Side-chain substitutions in an antibody Fv modelled against human STARD7

The target was StAR-related lipid transfer protein 7 (STARD7): FQSSGVQHHPPEPKAQTEGNEDSEGKEQRWEMVMDKKHFKLWRRPITGTHLYQYRVFGTYTDVTPRQFFNVQLDTEYRKKWDALVIKLEVIERDVVSGSEVLHWVTHFPYPMYSRDYVYVRRYSVDQENNMMVLVSRAVEHPSVPESPEFVRVRSYESQMVIRPHKSFDENGFDYLLTYSDNPQTVFPRYCVSWMVSSGMPDFLEKLHMATLKAKN

The starting binder was an antibody Fv with heavy and light variable domains: VH: QVQLQESGPGLVKPSETLSLTCTVSGGSISRYYWTWIRQPPGKGLEWIGYIYYSGETRYNPSLKSRATISVDTSKNQFSLKLSSVTAADTAVYYCAREGYSLSTDYFDSWGQGTLVTVSS VL: AIQMTQSPSSLSASVGDRVTITCRASQDIWNSLSWYQQKPGKAPKLLIYKASSLQSGVPSRFAGRGSGTDFTLTISSLQPEDFATYYCLQDINYPWTFGQGTKVEIK

Predicted structure:
């Protein structure tokens, strides 16, 4: 399953179904699909596909924003708590921009082949705007050519914005995650359903638990 | 195995406040969601609301103005107060534990239930 | 709020019968459904979660099926201890809501 990240622009934190329009002028609306104890999940169609963009608004009151931010950056720890990860490596780090390129290989539910991602991520703590940001998108990298073992995902974007209730080092924050993925092949419709019913909720749950354990 | 036990007065006068406590034994109250559910005699189940051990709450909108759930982690207890009761609030009140702090909400452990009668 | 409608409201059956109870949601709840058994004077007991997952300690004669809006609980061979009222619960959106119940009585 997908790792989390954040978009470039401050996303709207509301549960509004106010959509953006596609290039044909058609209004795209956010549909709420879950309203759970830790998070709300929306989705909207990606024009021309049966796939969706996803948005999560979540709240935690038992861990700090810094702990939550740091757990997502720690690739060695991610491999310990996320059983779907086959490989997660930093391929390159650009000290000038602060960007990192990662190779991520993850299981998908049977009978789907495992997928791999080559993506750049950037992350920052914005003290002036009182938020932490993680942004990722798929890229090409010559050191990681496609392998016949895995289905290469070439269109992947993720953005997470984390806003503390108090400070970055006190318990309590909200986050907004926006995520889209085009795995180069059409997902069977049962796999799209699985992402809502199990994939996304299970990932968010495991991330929360991993953050709690790291706090010890 | 976790055990839950409701306690409190079985008779409450109309317009007063119903107050119940659930004592948790055989496990810690931390890391779980703790829920109140009620069942009027001969009728179905109604979810009242929950509390997370850190204090976060959510309530059924039909009861939100009258219900308050609180937790005392030092006593391994959580409680329900329901104000301005009427005969319609007569029910067996259950406390329950939700599955481990996850997006999947199912009640894996229940108390025995306590009947609260609202009568003048 | 999401309305959960069970059918039938009650049924009579004999030991050994195959019994099927239906739960219908007013909107798509994916697999976010659980089934509970309640015997008179007792608290409900979880049987099935996530539509089809059997809770530990529950006999394999209980089976849950369905997704979306239509769900079933099947008891493949009814036993004397299975005479009870059965409830479904949706947990996709707050407020969480139960079906009205299905009473299974001895014939």
């Amino acid at each position: 399953f997908q790792s989390s990240g954040v978009q470039h622009h401050p996303p709207e934190p509301k549960a509004q179904t106010e959509g953006n329009e596609d290039s044909e002028g058609k209004e795209q609306r956010w549909e709420m699909v879950m309203d759970k104890k830790h998070f709300k999940l929306w989705r909207r169609p990606i024009t021309g596909t049966h796939l969706y963009q996803y948005r999560v608004f979540g709240t935690y009151t038992d861990v700090t924003p810094r702990q939550f931010f740091n757990v997502q950056l720690d690739t060695e720890y991610r491999k310990k708590w996320d059983a779907l990860v086959i490989k997660l490596e930093v391929i390159e780090r650009d000290v000038v921009s602060g960007s990192e390129v990662l190779h991520w290989v993850t299981h998908f539910p049977y009978p789907m082949y495992s997928r791999d991602y080559v993506y750049v991520r950037r992350y920052s703590v914005d003290q002036e705007n009182n938020m932490m940001v993680l942004v990722s998108r798929a890229v090409e990298h010559p050191s990681v050519p496609e392998s016949p073992e895995f289905v290469r995902v070439r269109s992947y974007e993720s953005q997470m914005v984390i806003r503390p209730h108090k400070s970055f080092d006190e318990n309590g924050f909200d986050y907004l995650l926006t995520y889209s993925d085009n795995p180069q092949t059409v997902f069977p419709r049962y796999c799209v359903s699985w992402m809502v019913s199990s994939g996304m909720p299970d990932f968010l749950e495991k991330l929360h638990m991993a953050t709690l354990k790291a706090k010890n | 195995q976790v055990q839950l036990q409701e306690s409190g007065p079985g008779l409450v006068k109309p317009s007063e406040t119903l107050s119940l406590t659930c004592t948790v034994s055989g496990g810690s109250i931390s890391r779980y969601y703790w829920t109140w559910i009620r069942q009027p005699p001969g009728k179905g189940l109604e979810w009242i609301g929950y509390i997370y051990y850190s204090g976060e709450t959510r309530y059924n909108p039909s009861l939100k103005s009258r219900a308050t759930i609180s937790v005392d982690t030092s006593k391994n207890q959580f409680s329900l107060k329901l104000s301005s009761v009427t005969a319609a609030d007569t029910a067996v009140y259950y406390c329950a534990r939700e599955g481990y702090s996850l997006s999947t909400d199912y009640f894996d452990s229940w108390g025995q239930g306590t009947l609260v009668t609202v009568s003048s | 709020a999401i309305q959960m409608t069970q059918s039938p409201s009650s049924l009579s059956a004999s030991v050994g019968d195959r019994v099927t109870i239906t739960c219908r949601a007013s909107q798509d709840i994916w697999n976010s459904l659980s089934w509970y058994q309640q015997k008179p004077g007792k608290a409900p007991k979880l049987l099935i979660y996530k539509a089809s997952s059997l809770q530990s300690g529950v006999p394999s004669r209980f089976a849950g099926r369905g997704s979306g809006t239509d769900f079933t609980l099947t008891i493949s061979s009814l036993q004397p201890e299975d005479f009870a009222t059965y409830y479904c619960l949706q947990d996709i959106n707050y407020p969480w809501t139960f079906g009205q119940g299905t009473k299974v009585e001895i014939k």

Numbering is sequential along each chain. Binder residues are marked heavy or light, and all others belong to the target. Every structure and outcome here reflects a computational prediction, not a laboratory measurement.

The site centred on a target loop carrying K36, K37 and H38, beside strand residues V33 to D35 and a helical surface from S193 to L212. In the starting complex, K36 formed a salt bridge with light D91, K37 with heavy E98 and heavy D105, and D35 with heavy R58.

The first step was L to V at heavy position 102, in CDR-H3. The leucine lay against E205, and its backbone hydrogen-bonded to K37. In predicted binding, this was neither a gain nor a loss, and the start remained the running best. Valine touched H38, Y60, E205 and H208, but hydrogen bonds to H38 and D62 disappeared elsewhere, perhaps cancelling any benefit.

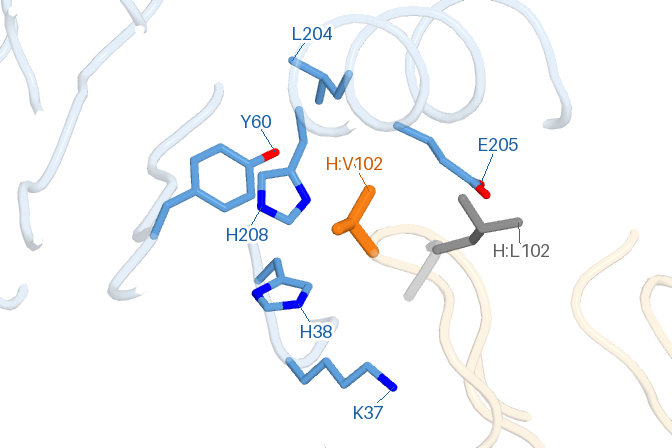
L to V at heavy 102, with the old side chain gray, the new one orange and target residues including H38, Y60 and E205 blue. Dashes in these pictures mark polar contacts in a single prediction; a bond that most other predictions lack is treated as absent in the text.

The same leucine was next replaced by threonine, L to T at heavy position 102. Per the model, this probably enhanced recognition, and it was carried forward. The threonine backbone bonded to E205, and light W96 settled against K37. Since valine has nearly the same shape, the hydroxyl may have suited these polar surroundings, although no bond from it appeared.

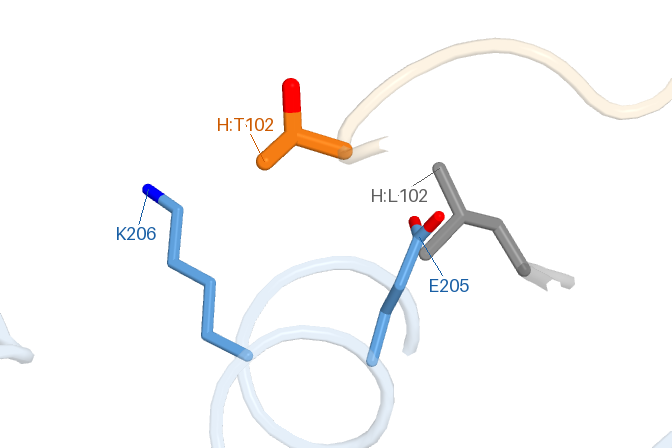
L to T at heavy 102, with the old binder laid onto the new pose beside target E205 and K206.

T to S at heavy position 104 shortened a CDR-H3 residue that only grazed K37. The modelled complex was likely about as tight as the running best, so threonine stayed. Serine made a backbone hydrogen bond to K37, possibly offset by heavy Y33 losing its hold on H38.

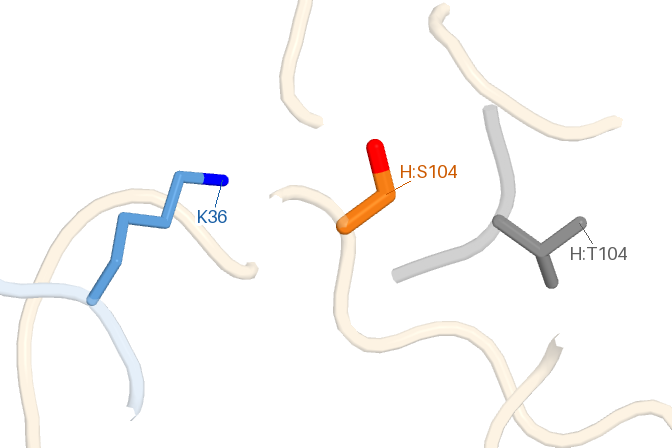
T to S at heavy 104, superimposed near target K36.

T to F at heavy position 104 put an aromatic ring in place of that lightly engaged threonine. Predicted recognition was essentially unchanged, and the running best stood. Phenylalanine bonded to K37 through its backbone and rested on P201, but light W96 and heavy E98 lost packing against K37, suggesting an even trade.

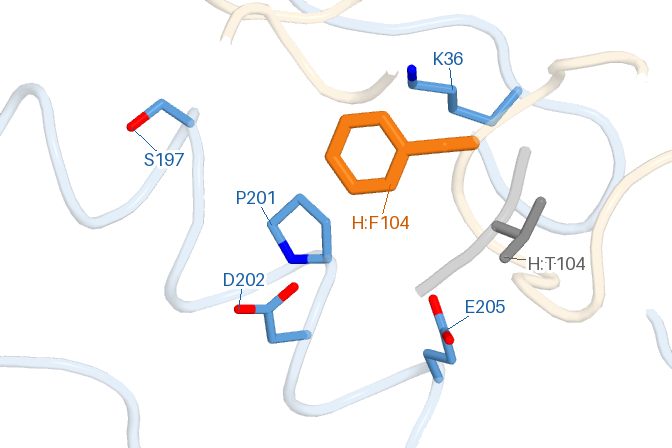
T to F at heavy 104, superimposed near target S197, P201 and D202.

T to W at heavy position 104 exchanged the same threonine for a larger ring system. Computed binding came out stronger, and tryptophan was kept. It made the same backbone bond and spread across S198, P201 and D202. Because serine and phenylalanine also made that bond, broader coverage of the helix was the likelier source of the gain.

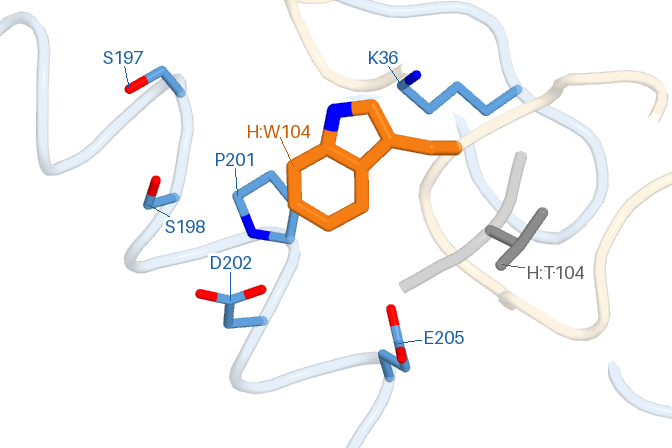
T to W at heavy 104, superimposed near target S198, P201 and D202.

T to Q at heavy position 102 lengthened a residue that by then nestled against H38, E205 and H208. For predicted binding this was a setback, and threonine remained. Glutamine kept that packing and added hydrogen bonds to H38, Y60, H208 and the L204 backbone, while light N93 lost contact with D35. Accommodating the longer side chain may have cost more than its bonds returned.

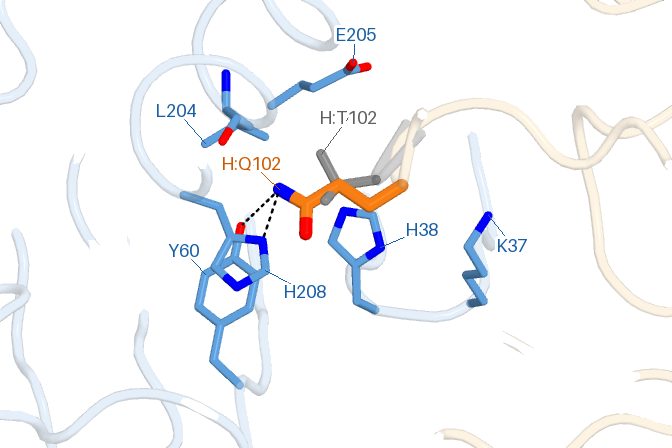
T to Q at heavy 102, among target H38, Y60, L204 and H208.

S to D at heavy position 101, also in CDR-H3, replaced a serine that hydrogen-bonded to E205 and, through its backbone, to K37. The model indicated greatly impaired recognition, so serine stayed. Aspartate made a backbone bond to H38 but sat close to D62, and heavy S103 lost its bonds to K36 and P201. Repulsion between the carboxylates plausibly disturbed the binder loop.

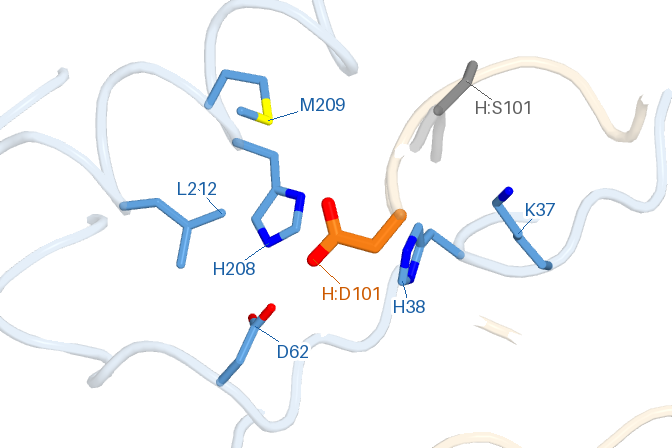
S to D at heavy 101, superimposed near target K37, H38 and D62.

W to Y at light position 30, in CDR-L1, altered a residue that lay across V33, R43, S193, V196 and S197. The resulting complex was predicted to be tighter and became the running best. Tyrosine touched only V196 and S197, so the contacts did not explain the gain. A smaller ring may simply have fitted more easily.

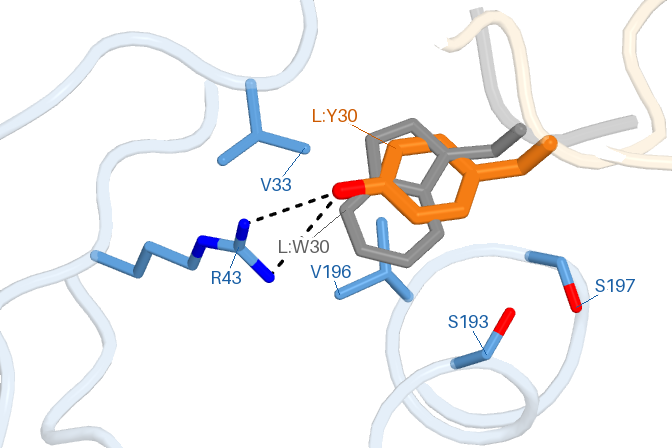
W to Y at light 30, beside target V33, R43, V196 and S197.

S to R at heavy position 103 replaced a CDR-H3 serine that touched F39 and P201 and hydrogen-bonded to K36 and the backbones of P201 and E205. Modelled recognition was poorer, and the variant was dropped. Arginine engaged H38 and E205 but left K36, F39 and P201, while heavy W104 lost contact with K37 and P201. It was probably too long for the serine's niche.

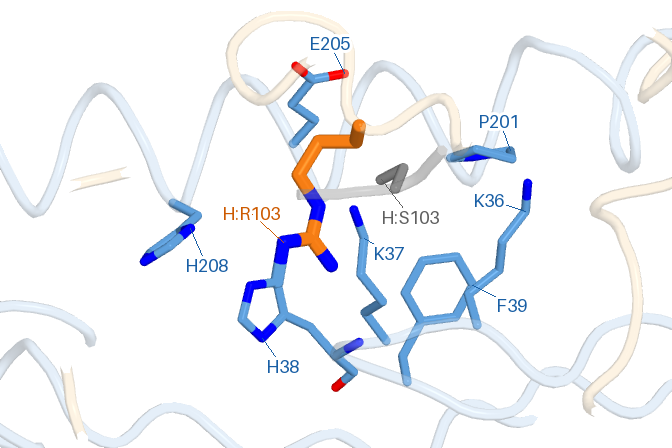
S to R at heavy 103, among target H38, F39, P201 and E205.

I to R at light position 92, in CDR-L3, changed a residue that leaned on M34 and paired backbone to backbone with D35. Predicted binding came out about equal, and isoleucine stayed. Arginine preserved both contacts and bonded to the backbones of M32 and V33, but heavy S103 lost bonds to K36 and E205, which may have balanced the additions.

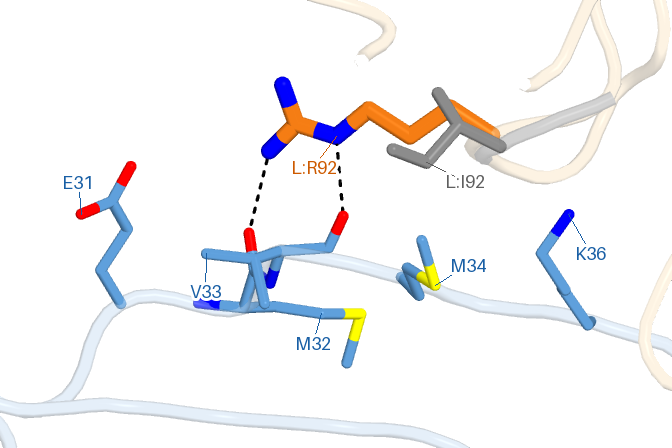
I to R at light 92, beside target M32, V33 and M34.

I to N at light position 92 swapped the same isoleucine for an amide of similar size. In predicted binding this was an improvement, and it was carried forward. Asparagine kept the D35 pairing and bonded to the V33 backbone, while light Y30 took over the packing on M34 and light W96 met K36. A compact polar group seemed to satisfy the strand edge while leaving its neighbours room.

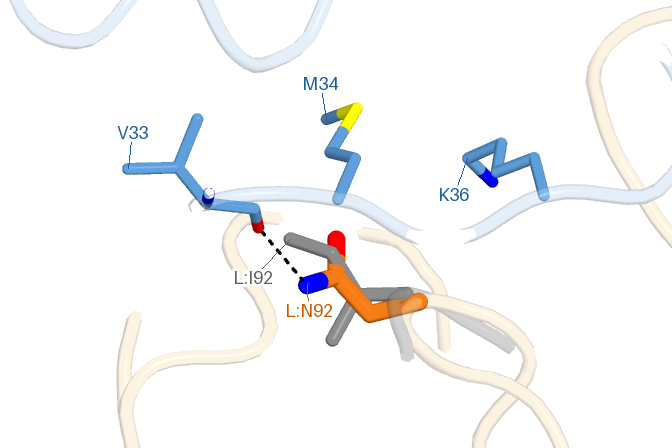
I to N at light 92, beside target V33, M34 and K36.

S to E at light position 32, in CDR-L1, replaced a serine hydrogen-bonded to K36. Per the model, this probably impaired recognition, and serine was retained. Glutamate formed a salt bridge with K36 and touched M34, but the backbone bonds from heavy T102 to K37 and heavy S103 to K36 vanished. With light D91 already pairing with K36, another acid may have offered little while crowding the loop.

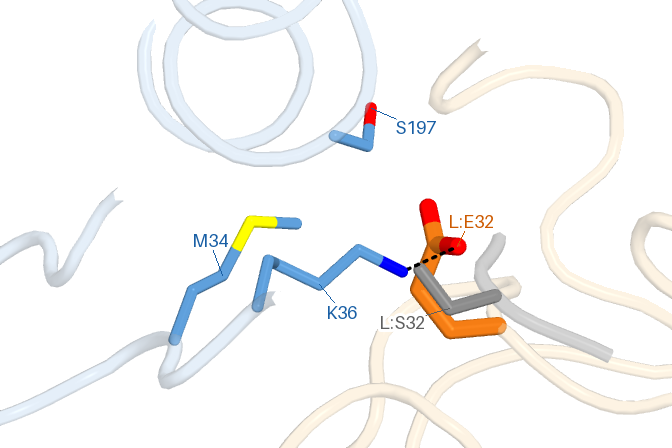
S to E at light 32, near target M34, K36 and S197.

N to Y at light position 92 exchanged the asparagine bonded to V33 and D35 for an aromatic residue. The modelled complex was likely far looser, so asparagine stayed. Tyrosine kept both bonds and packed against V33 and M34, yet the heavy chain lost contacts with K36, K37 and T61. The local contacts did not explain so large a loss, though a rigid ring may have shifted the binder where flexible arginine could adapt.

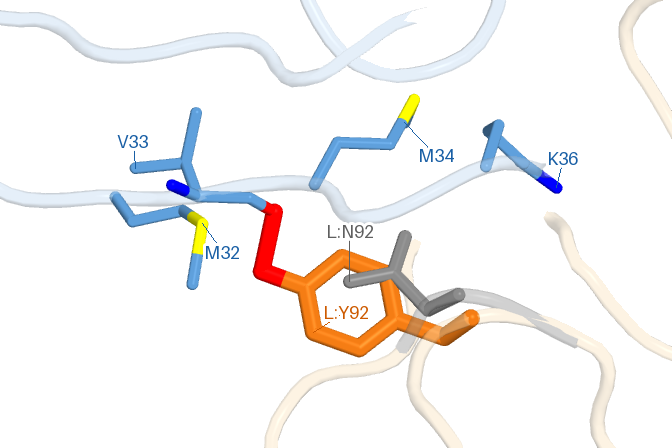
N to Y at light 92, beside target M32, V33 and M34.

S to N at heavy position 103 changed the serine that contacted K36, F39 and P201. Predicted recognition was intact but no better, and the running best stood. Asparagine retained those partners and added H38 and E205, although heavy W104 lost its bond to K37. Staying in touch with F39 and P201 may be why it was tolerated where arginine was not.

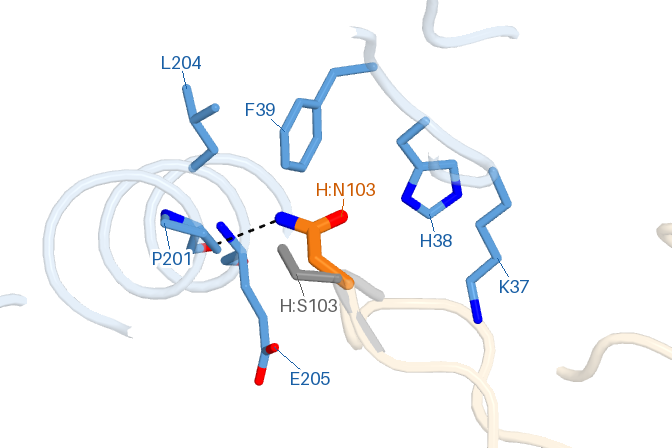
S to N at heavy 103, among target H38, F39, P201 and E205.

The best design overall combined heavy T102, heavy W104, light Y30 and light N92, and was predicted to bind far better than the start: VH: QVQLQESGPGLVKPSETLSLTCTVSGGSISRYYWTWIRQPPGKGLEWIGYIYYSGETRYNPSLKSRATISVDTSKNQFSLKLSSVTAADTAVYYCAREGYSTSWDYFDSWGQGTLVTVSS VL: AIQMTQSPSSLSASVGDRVTITCRASQDIYNSLSWYQQKPGKAPKLLIYKASSLQSGVPSRFAGRGSGTDFTLTISSLQPEDFATYYCLQDNNYPWTFGQGTKVEIK

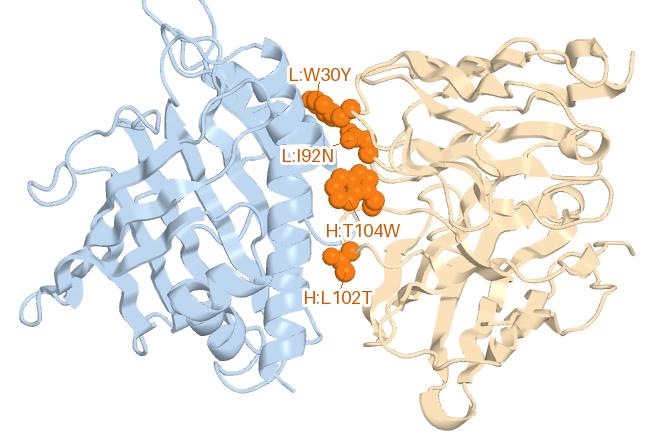
The whole final complex, with the target pale blue, the binder pale orange and the substituted side chains as orange spheres.

The predictions favored a binder that surrounded the target's lysine loop, with heavy E98 and heavy D105 pairing with K37, light D91 with K36, and the CDR-H3 backbone bonding to both. These acids were never varied, so their importance was inferred from contacts alone. Around them, the preferred side chains were small and polar at heavy 101 to 103 and light 32, tryptophan against the helix at heavy 104, tyrosine at light 30, and a compact amide on the strand edge at light 92.

The predictions disfavored an acid at heavy 101 near D62, long side chains at heavy 102, heavy 103 or light 32, and tyrosine at light 92. An added hydrogen bond or salt bridge often brought no predicted benefit when existing contacts around the lysine loop were lost with it.